Student: The target is acyl carrier protein from Bacteroidota.

Target sequence: MNNIGEFISTLETEFDELAPGTLKPETKFNDLDEWSSMYSLIIIALIDTEYEVTISGEDLMSISKVEELYEMVKLRMKQ

Starting nanobody: EVQLVESGGGVVQPGGSLRLSCAASGFTFSDYVMSWVRQAPGKGPEWVSSIFPKGNLTYYADSVKGRFTISRDNSKNTLYLQMNSLRPEDTALYYCARESKYYVDDYDKSSQGTLVTVSS

Structure prediction before any mutation:
Amino acid sequence: MNNIGEFISTLETEFDELAPGTLKPETKFNDLDEWSSMYSLIIIALIDTEYEVTISGEDLMSISKVEELYEMVKLRMKQ
Amino acid sequence: EVQLVESGGGVVQPGGSLRLSCAASGFTFSDYVMSWVRQAPGKGPEWVSSIFPKGNLTYYADSVKGRFTISRDNSKNTLYLQMNSLRPEDTALYYCARESKYYVDDYDKSSQGTLVTVSS
């Protein structure tokens, strides 16, 4: 991924419920009506598949916004 | 104007310690991931460490894990790097950088750098 826009597009593509342009960097995951523990599992699998980065449920609990997930993935790609 | 001003560099013996500081101004410091980067003579820039806006998450290059500690004080707009157990290979120009919120592998502001020399 080269920027947050590409990251957001990847997330929006994975979830049929999310039309393009629905997610913004400042969007909180808990503000999405469809957000559930199932979505957390899907996010973890997506990040592992697309970026070869391992994140845990606890990692997701430490953040709230799309931009924070982006920064976490970006930094773990550096490690 | 966005400014990052680092301090704390110098000459130290192997096994010694130094603490670097980076004073930030002209932006909302607590909104940004902050990083330390170093550049050894004749080499390209090497990422050293990063810290999340709230200070709750920290990340380190393998070469410095267990020896360096990144921290921040958002009330003082200051970033720190505590460097312990220093080795000659840690000799480099160290600078702090503000990570771009929007682009990967981009620092949209960097300090000038402070020289750290580790020699006997």

All structures and binding outcomes here are predictions from modelled complexes, not measurements.

Is the design with asparagine in place of the binder's Val33 worse at binding than the starting nanobody?

Tutor: Yes, it is predicted to be worse. Val33 rests against the target's Glu71, whereas the asparagine design has no reliable pose, so its contacts cannot explain the loss. The starting nanobody remains our reference, the best design so far, on which each replacement is made.

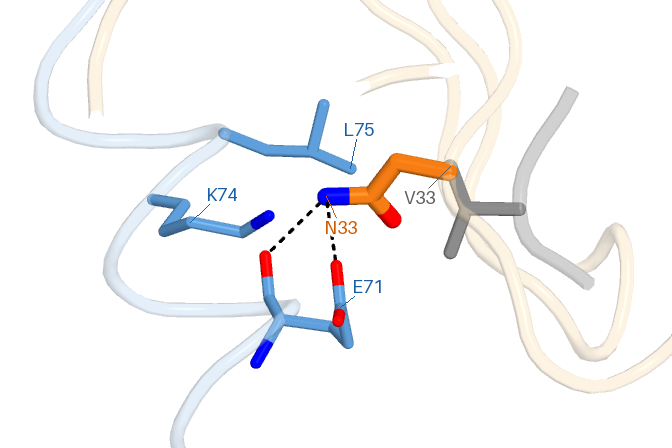
Asparagine (orange, new) in place of Val33 (gray, old), with target residues Glu71, Lys74 and Leu75 (blue). In every panel, a dashed line is a polar contact in that particular model; the text counts only contacts that most of the models share.

Student: Summarise what phenylalanine in place of the binder's Asp105 does to binding.

Tutor: Greatly reduced binding is predicted. Asp105 only grazes the target's Lys78, and with phenylalanine the complex cannot be placed with confidence. A negative charge may suit that lysine's surroundings better than a bulky hydrophobic ring. Asp105 stays.

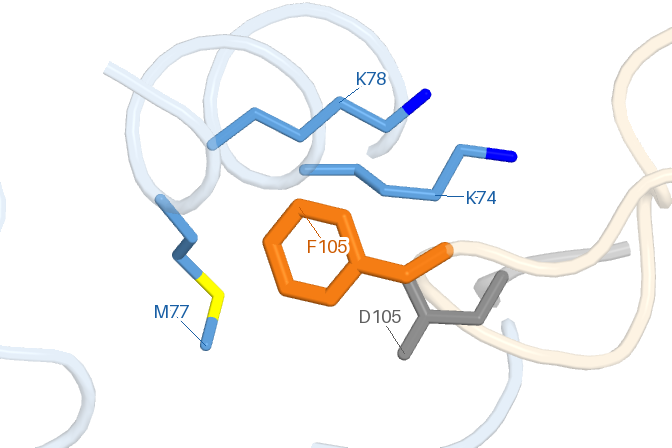
Phenylalanine in place of Asp105, with the target's Lys74, Met77 and Lys78.

Student: Does phenylalanine in place of the binder's Leu57 cost us any binding?

Tutor: No, it gains predicted binding. Leucine scarcely reaches the target's Ser62 and Met72, while phenylalanine lies against both, probably because its broad ring spans the gap and pairs well with methionine. An unfavorable approach between binder Glu99 and target Glu71 also disappears. This design becomes the reference.

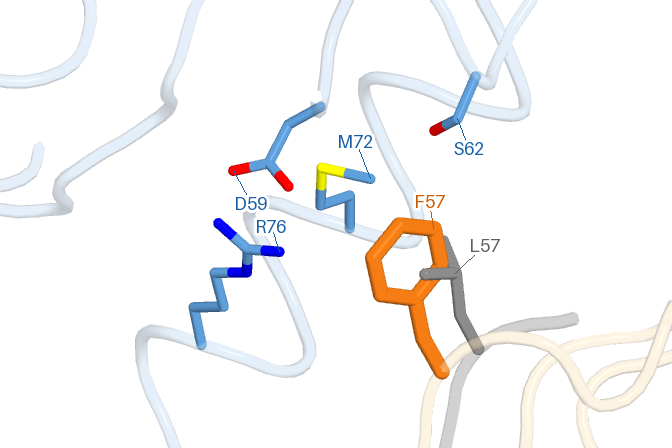
Phenylalanine in place of Leu57, with the target's Asp59, Ser62, Met72 and Arg76.

Student: Is arginine in place of the binder's Asn56 worse for binding than the reference?

Tutor: Yes, worse in the prediction. Arginine makes fuller contact with the target's Ser62, which asparagine only brushes. However, the backbones of binder Tyr60 and Tyr102 lose their hydrogen bonds to target Gln79 and Tyr70, and binder Glu99 again sits near the like charge of target Glu71. Those changes seem to outweigh the local gain, and Asn56 stays.

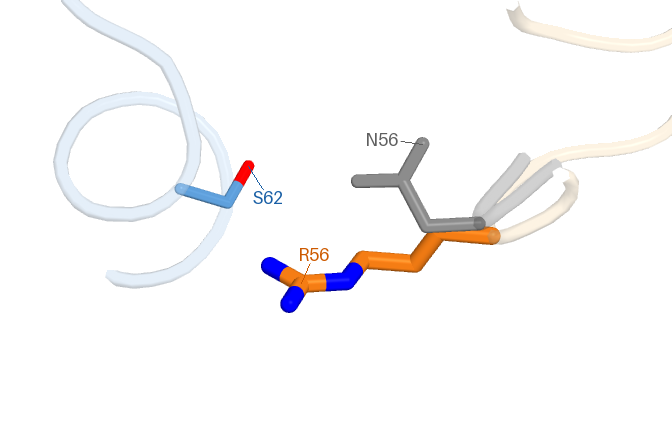
Arginine in place of Asn56, with the target's Ser62.

Student: What is the consequence of aspartate in place of the binder's Tyr59?

Tutor: Much weaker predicted binding. Tyr59 lies across the target's Leu75, Arg76 and Gln79 and hydrogen-bonds to Arg76. Aspartate could in principle pair with arginine, but no dependable pose emerges. It is probably too short and polar to cover the same surface.

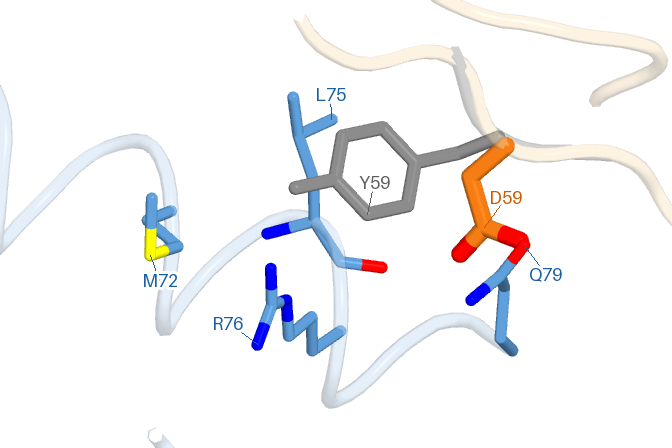
Aspartate in place of Tyr59, overlaid on the reference pose, with the target's Leu75, Arg76 and Gln79.

Student: Do we give up any binding with valine in place of the binder's Ser50?

Tutor: Yes, a large loss is predicted. Ser50 sits against the target's Leu75. Valine might seem a natural partner for leucine, but this design's pose is uncertain. One possibility is that the site has no room for a branched side chain.

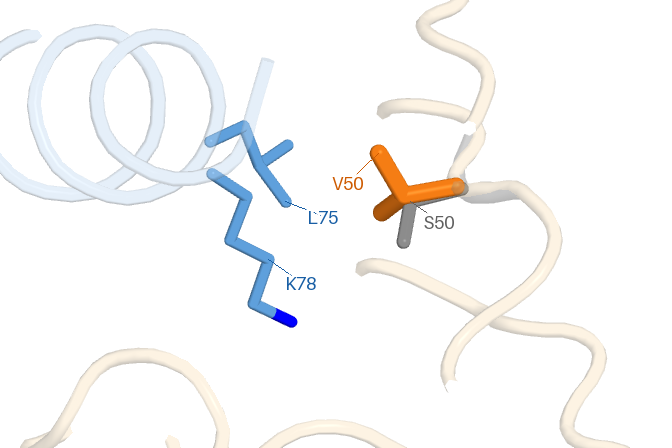
Valine in place of Ser50, overlaid on the reference pose, with the target's Leu75 and Lys78.

Student: Does the design with tyrosine in place of the binder's Thr58 bind worse than the reference?

Tutor: No, they are predicted to be comparable. Threonine only skims the target's Gln79, and tyrosine finds no lasting partner, which suggests this side chain contributes little. The backbone of binder Val104 gains a hydrogen bond to target Tyr70 without evident benefit. The reference keeps Thr58.

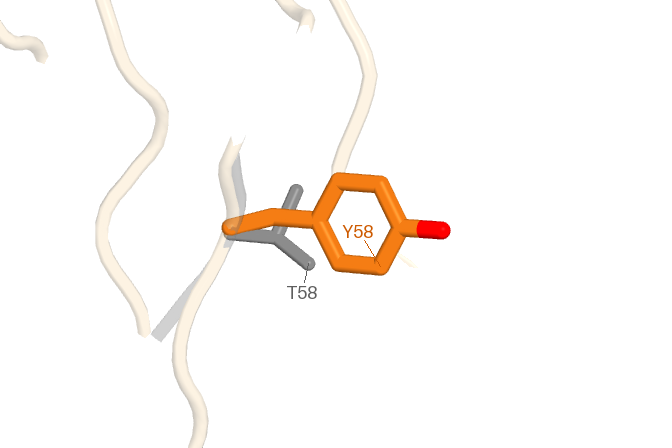
Tyrosine in place of Thr58, with no target residue near enough to be drawn.

Student: Sum up the effect of tyrosine in place of the binder's Phe52.

Tutor: Reduced binding, as modelled. Phe52 nestles against the target's Glu71, Met72 and Leu75. Tyrosine adds a hydrogen bond to the backbone of target Glu68, but both it and binder Ser50 lose touch with Leu75. Accommodating the hydroxyl appears to cost packing that is worth more than the new bond.

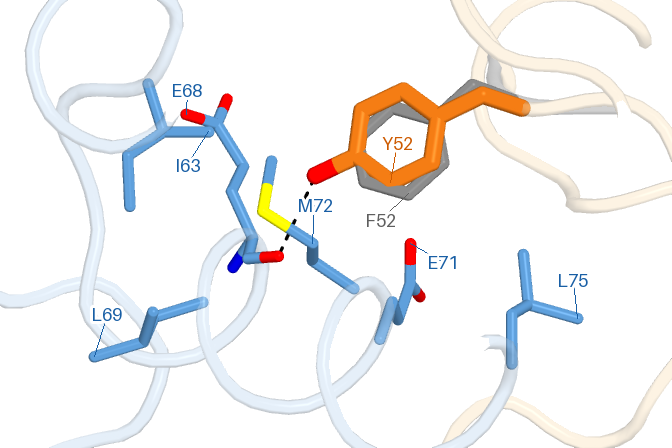
Tyrosine in place of Phe52, with the target's Glu68, Glu71, Met72 and Leu75.

Student: Does leucine in place of the binder's Phe52 cost us anything?

Tutor: Yes, a great deal of predicted binding. Leucine still reaches the target's Glu71, Met72 and Leu75, and binder Asp105 gains a salt bridge to target Lys78. Yet the backbones of binder Ser100 and Tyr102 lose hydrogen bonds to target Lys74 and Tyr70. Together with the tyrosine result, this suggests that a plain aromatic ring seats the binder best. Phe52 stays.

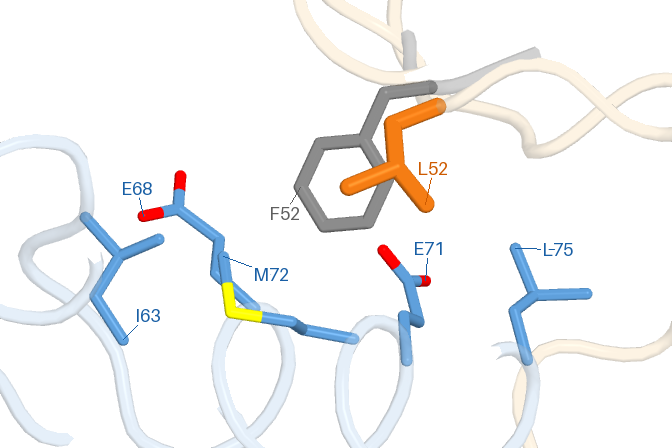
Leucine in place of Phe52, with the target's Glu71, Met72 and Leu75.

Student: Is the design with histidine in place of the binder's Tyr59 worse than the reference?

Tutor: Yes, it is predicted to bind far worse, and it has no trustworthy pose. Histidine is aromatic and can form hydrogen bonds, but its smaller, more polar ring may be unable to match tyrosine's reach over the target's Leu75, Arg76 and Gln79.

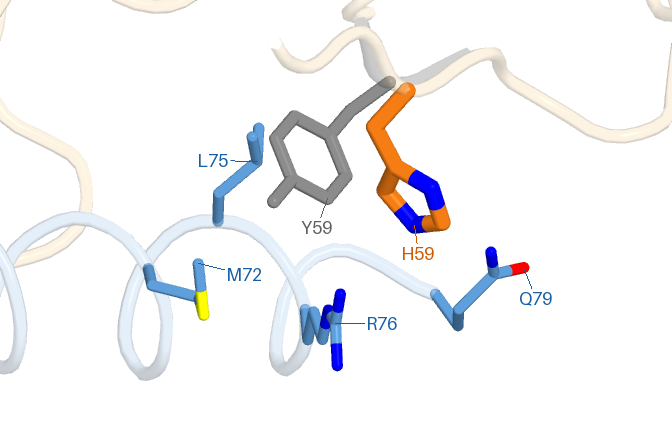
Histidine in place of Tyr59, with the target's Met72, Leu75, Arg76 and Gln79.

Student: What happens to binding with lysine in place of the binder's Glu99?

Tutor: It is predicted to fall sharply. Glu99 forms salt bridges with the target's Lys74 and Lys78. The lysine design gives no reliable pose to inspect, but reversing the charge would presumably turn that attraction into repulsion. Glu99 stays.

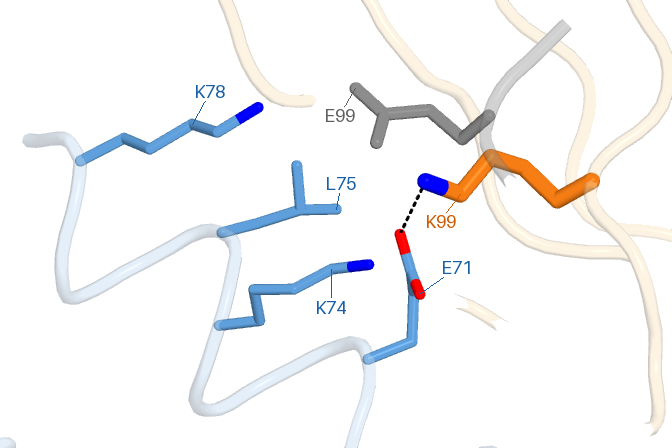
Lysine in place of Glu99, with the target's Glu71, Lys74, Leu75 and Lys78.

Student: Is there a binding cost to threonine in place of the binder's Tyr59?

Tutor: Yes, a heavy one is predicted, again with an uncertain pose. Threonine keeps a hydroxyl but holds it close to the backbone. Since aspartate and histidine also fare badly, the target's Leu75, Arg76 and Gln79 seem to favor tyrosine's combination of a broad ring and a polar tip.

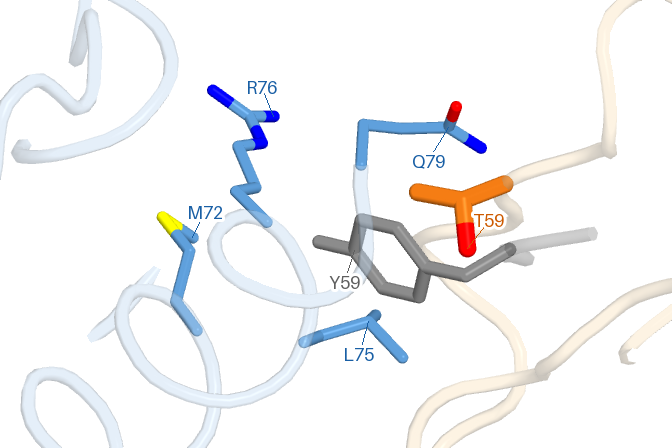
Threonine in place of Tyr59, with the target's Met72, Leu75, Arg76 and Gln79.

Student: Now that the binder carries Phe57, is asparagine in place of its Val33 worse than the reference?

Tutor: Yes, predicted binding is worse here too. Like valine, asparagine contacts the target's Glu71 and Leu75, and it adds a hydrogen bond to Glu71. Binder Lys54 gains a salt bridge to target Glu68, while binder Phe52 trades target Leu75 for Ile63 and Glu68. The new bonds may not repay that shift and the cost of taking an amide out of water. Val33 stays.

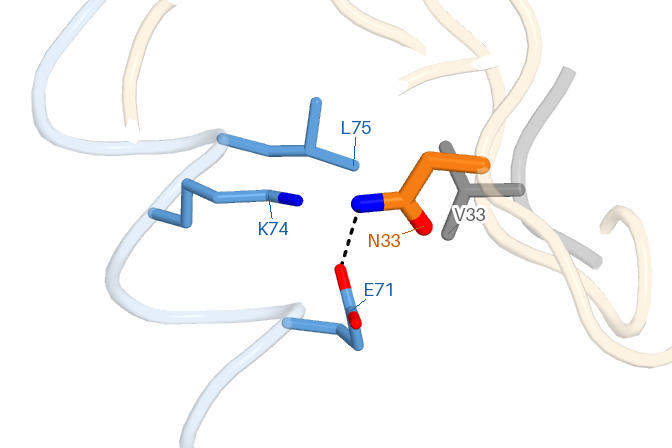
Asparagine in place of Val33, with the target's Glu71, Lys74 and Leu75.

Student: Summarise the binding consequence of asparagine in place of the binder's Phe57.

Tutor: Reduced binding is expected. Asparagine hydrogen-bonds to the target's Ser62, as does binder Asn56, but the ring's packing against Ser62 and Met72 is gone. Although binder Phe52 gains target Glu68, binder Val33 leaves target Leu75, and binder Tyr59 and Tyr60 lose hydrogen bonds to target Arg76 and Gln79. Binder Glu99 also nears target Glu71 again. The ring, which stays, may steady the wider interface.

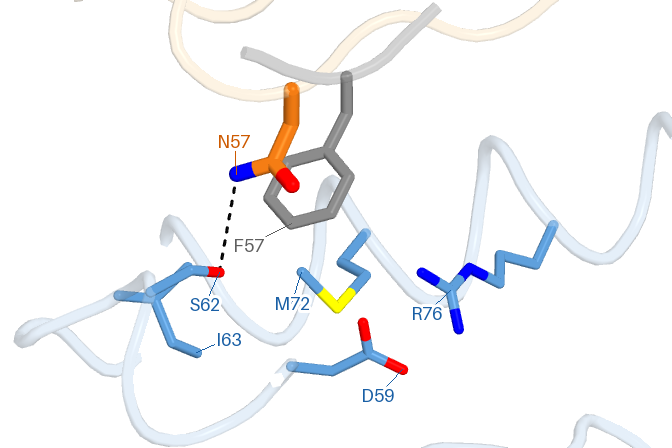
Asparagine in place of Phe57, with the target's Ser62, Ile63, Met72 and Arg76.

Student: Does arginine in place of the binder's Lys54 cost us any binding?

Tutor: No cost; predicted binding holds. Lysine makes only glancing contact with the target's Ser62 and Glu68. Arginine keeps the charge and hydrogen-bonds to the backbone of Ser62, perhaps too near the solvent to matter much. The reference keeps Lys54.

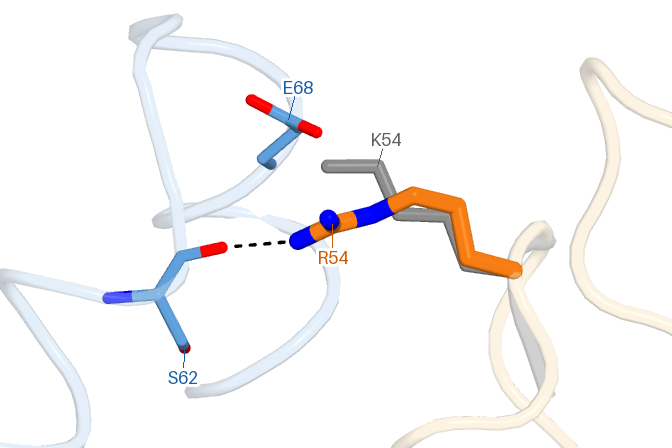
Arginine in place of Lys54, with the target's Ser62 and Glu68.

Student: Is the design with arginine in place of the binder's Pro53 worse at binding than the reference?

Tutor: No, it is predicted to be far better. Proline has no consistent contact with the target, whereas arginine lies along the target's Glu67 and Glu68 and forms salt bridges with Glu67 and Glu71. Matching this acidic patch probably outweighs the nearby positive charge of target Lys65. Binder Phe52 also exchanges target Leu75 for Ile63 and Glu68, and binder Tyr102 gains contact with target Asn3. This design becomes the reference.

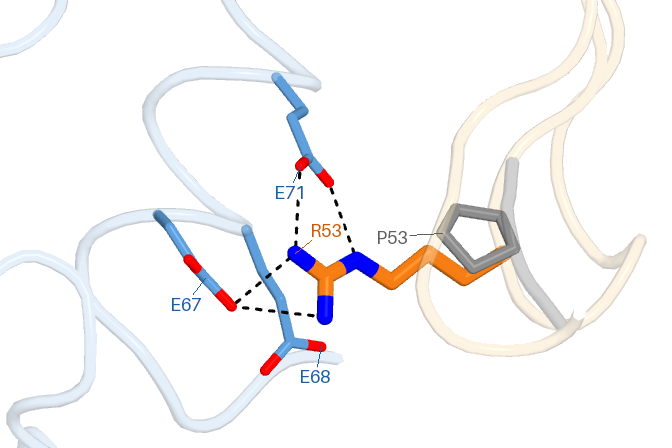
Arginine in place of Pro53, with the target's Glu67, Glu68 and Glu71.

Student: With the binder's Arg53 present, what is the effect of leucine in place of its Phe57?

Tutor: Greatly reduced binding is predicted. Leucine still meets the target's Met72 but loses Ser62. Binder Ser50 also parts from target Leu75, and binder Tyr102 no longer packs against target Asn3 and Ile4. As with asparagine here, removing the ring seems to loosen distant contacts. Phe57 stays.

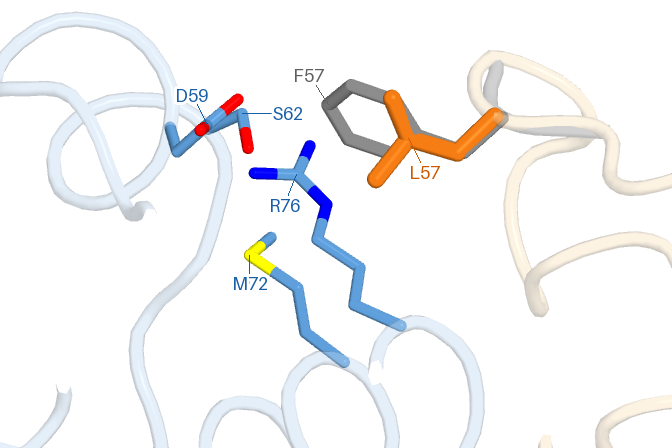
Leucine in place of Phe57, with the target's Asp59, Ser62, Met72 and Arg76.

Student: Which design is best overall?

Tutor: The nanobody with phenylalanine in place of Leu57 and arginine in place of Pro53. It is predicted to bind far better than the starting design, and its interface is modelled with confidence.

Final sequence: EVQLVESGGGVVQPGGSLRLSCAASGFTFSDYVMSWVRQAPGKGPEWVSSIFRKGNFTYYADSVKGRFTISRDNSKNTLYLQMNSLRPEDTALYYCARESKYYVDDYDKSSQGTLVTVSS

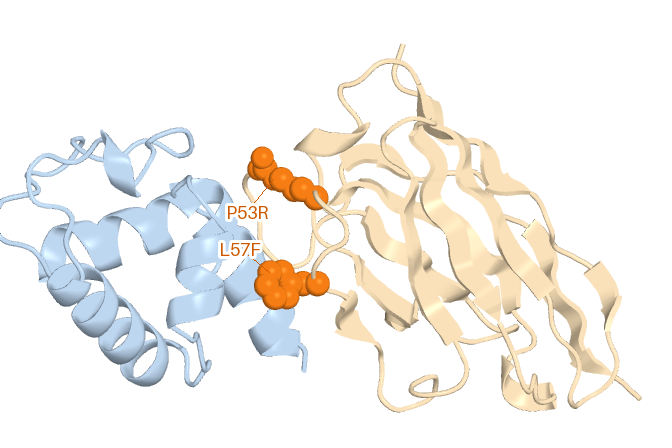
The whole final complex, with the target pale blue, the binder pale orange and the binder's Arg53 and Phe57 side chains as orange spheres.

Student: What does this target want from a binder?

Tutor: The predictions favor aromatic packing around the target's Met72 and Leu75, supplied by phenylalanine at binder positions 52 and 57 and tyrosine at 59, with compact Val33 and Ser50 alongside. They also favor charges matched to each patch: binder Arg53 for target Glu67 and Glu71, and binder Glu99 for target Lys74 and Lys78. Binder Tyr102 and Val104 hold the target's N-terminal stretch through packing and backbone hydrogen bonds, though no replacement tests them.

On the binder, the predictions argue against shrinking the rings at 52, 57 and 59, adding a hydroxyl at 52 or reversing the charge at 99. They also disfavor asparagine at 33, valine at 50, arginine at 56 and phenylalanine at 105, while the replacements at 54 and 58 make little difference. Throughout, they favor preserving close packing over trading it for an extra hydrogen bond.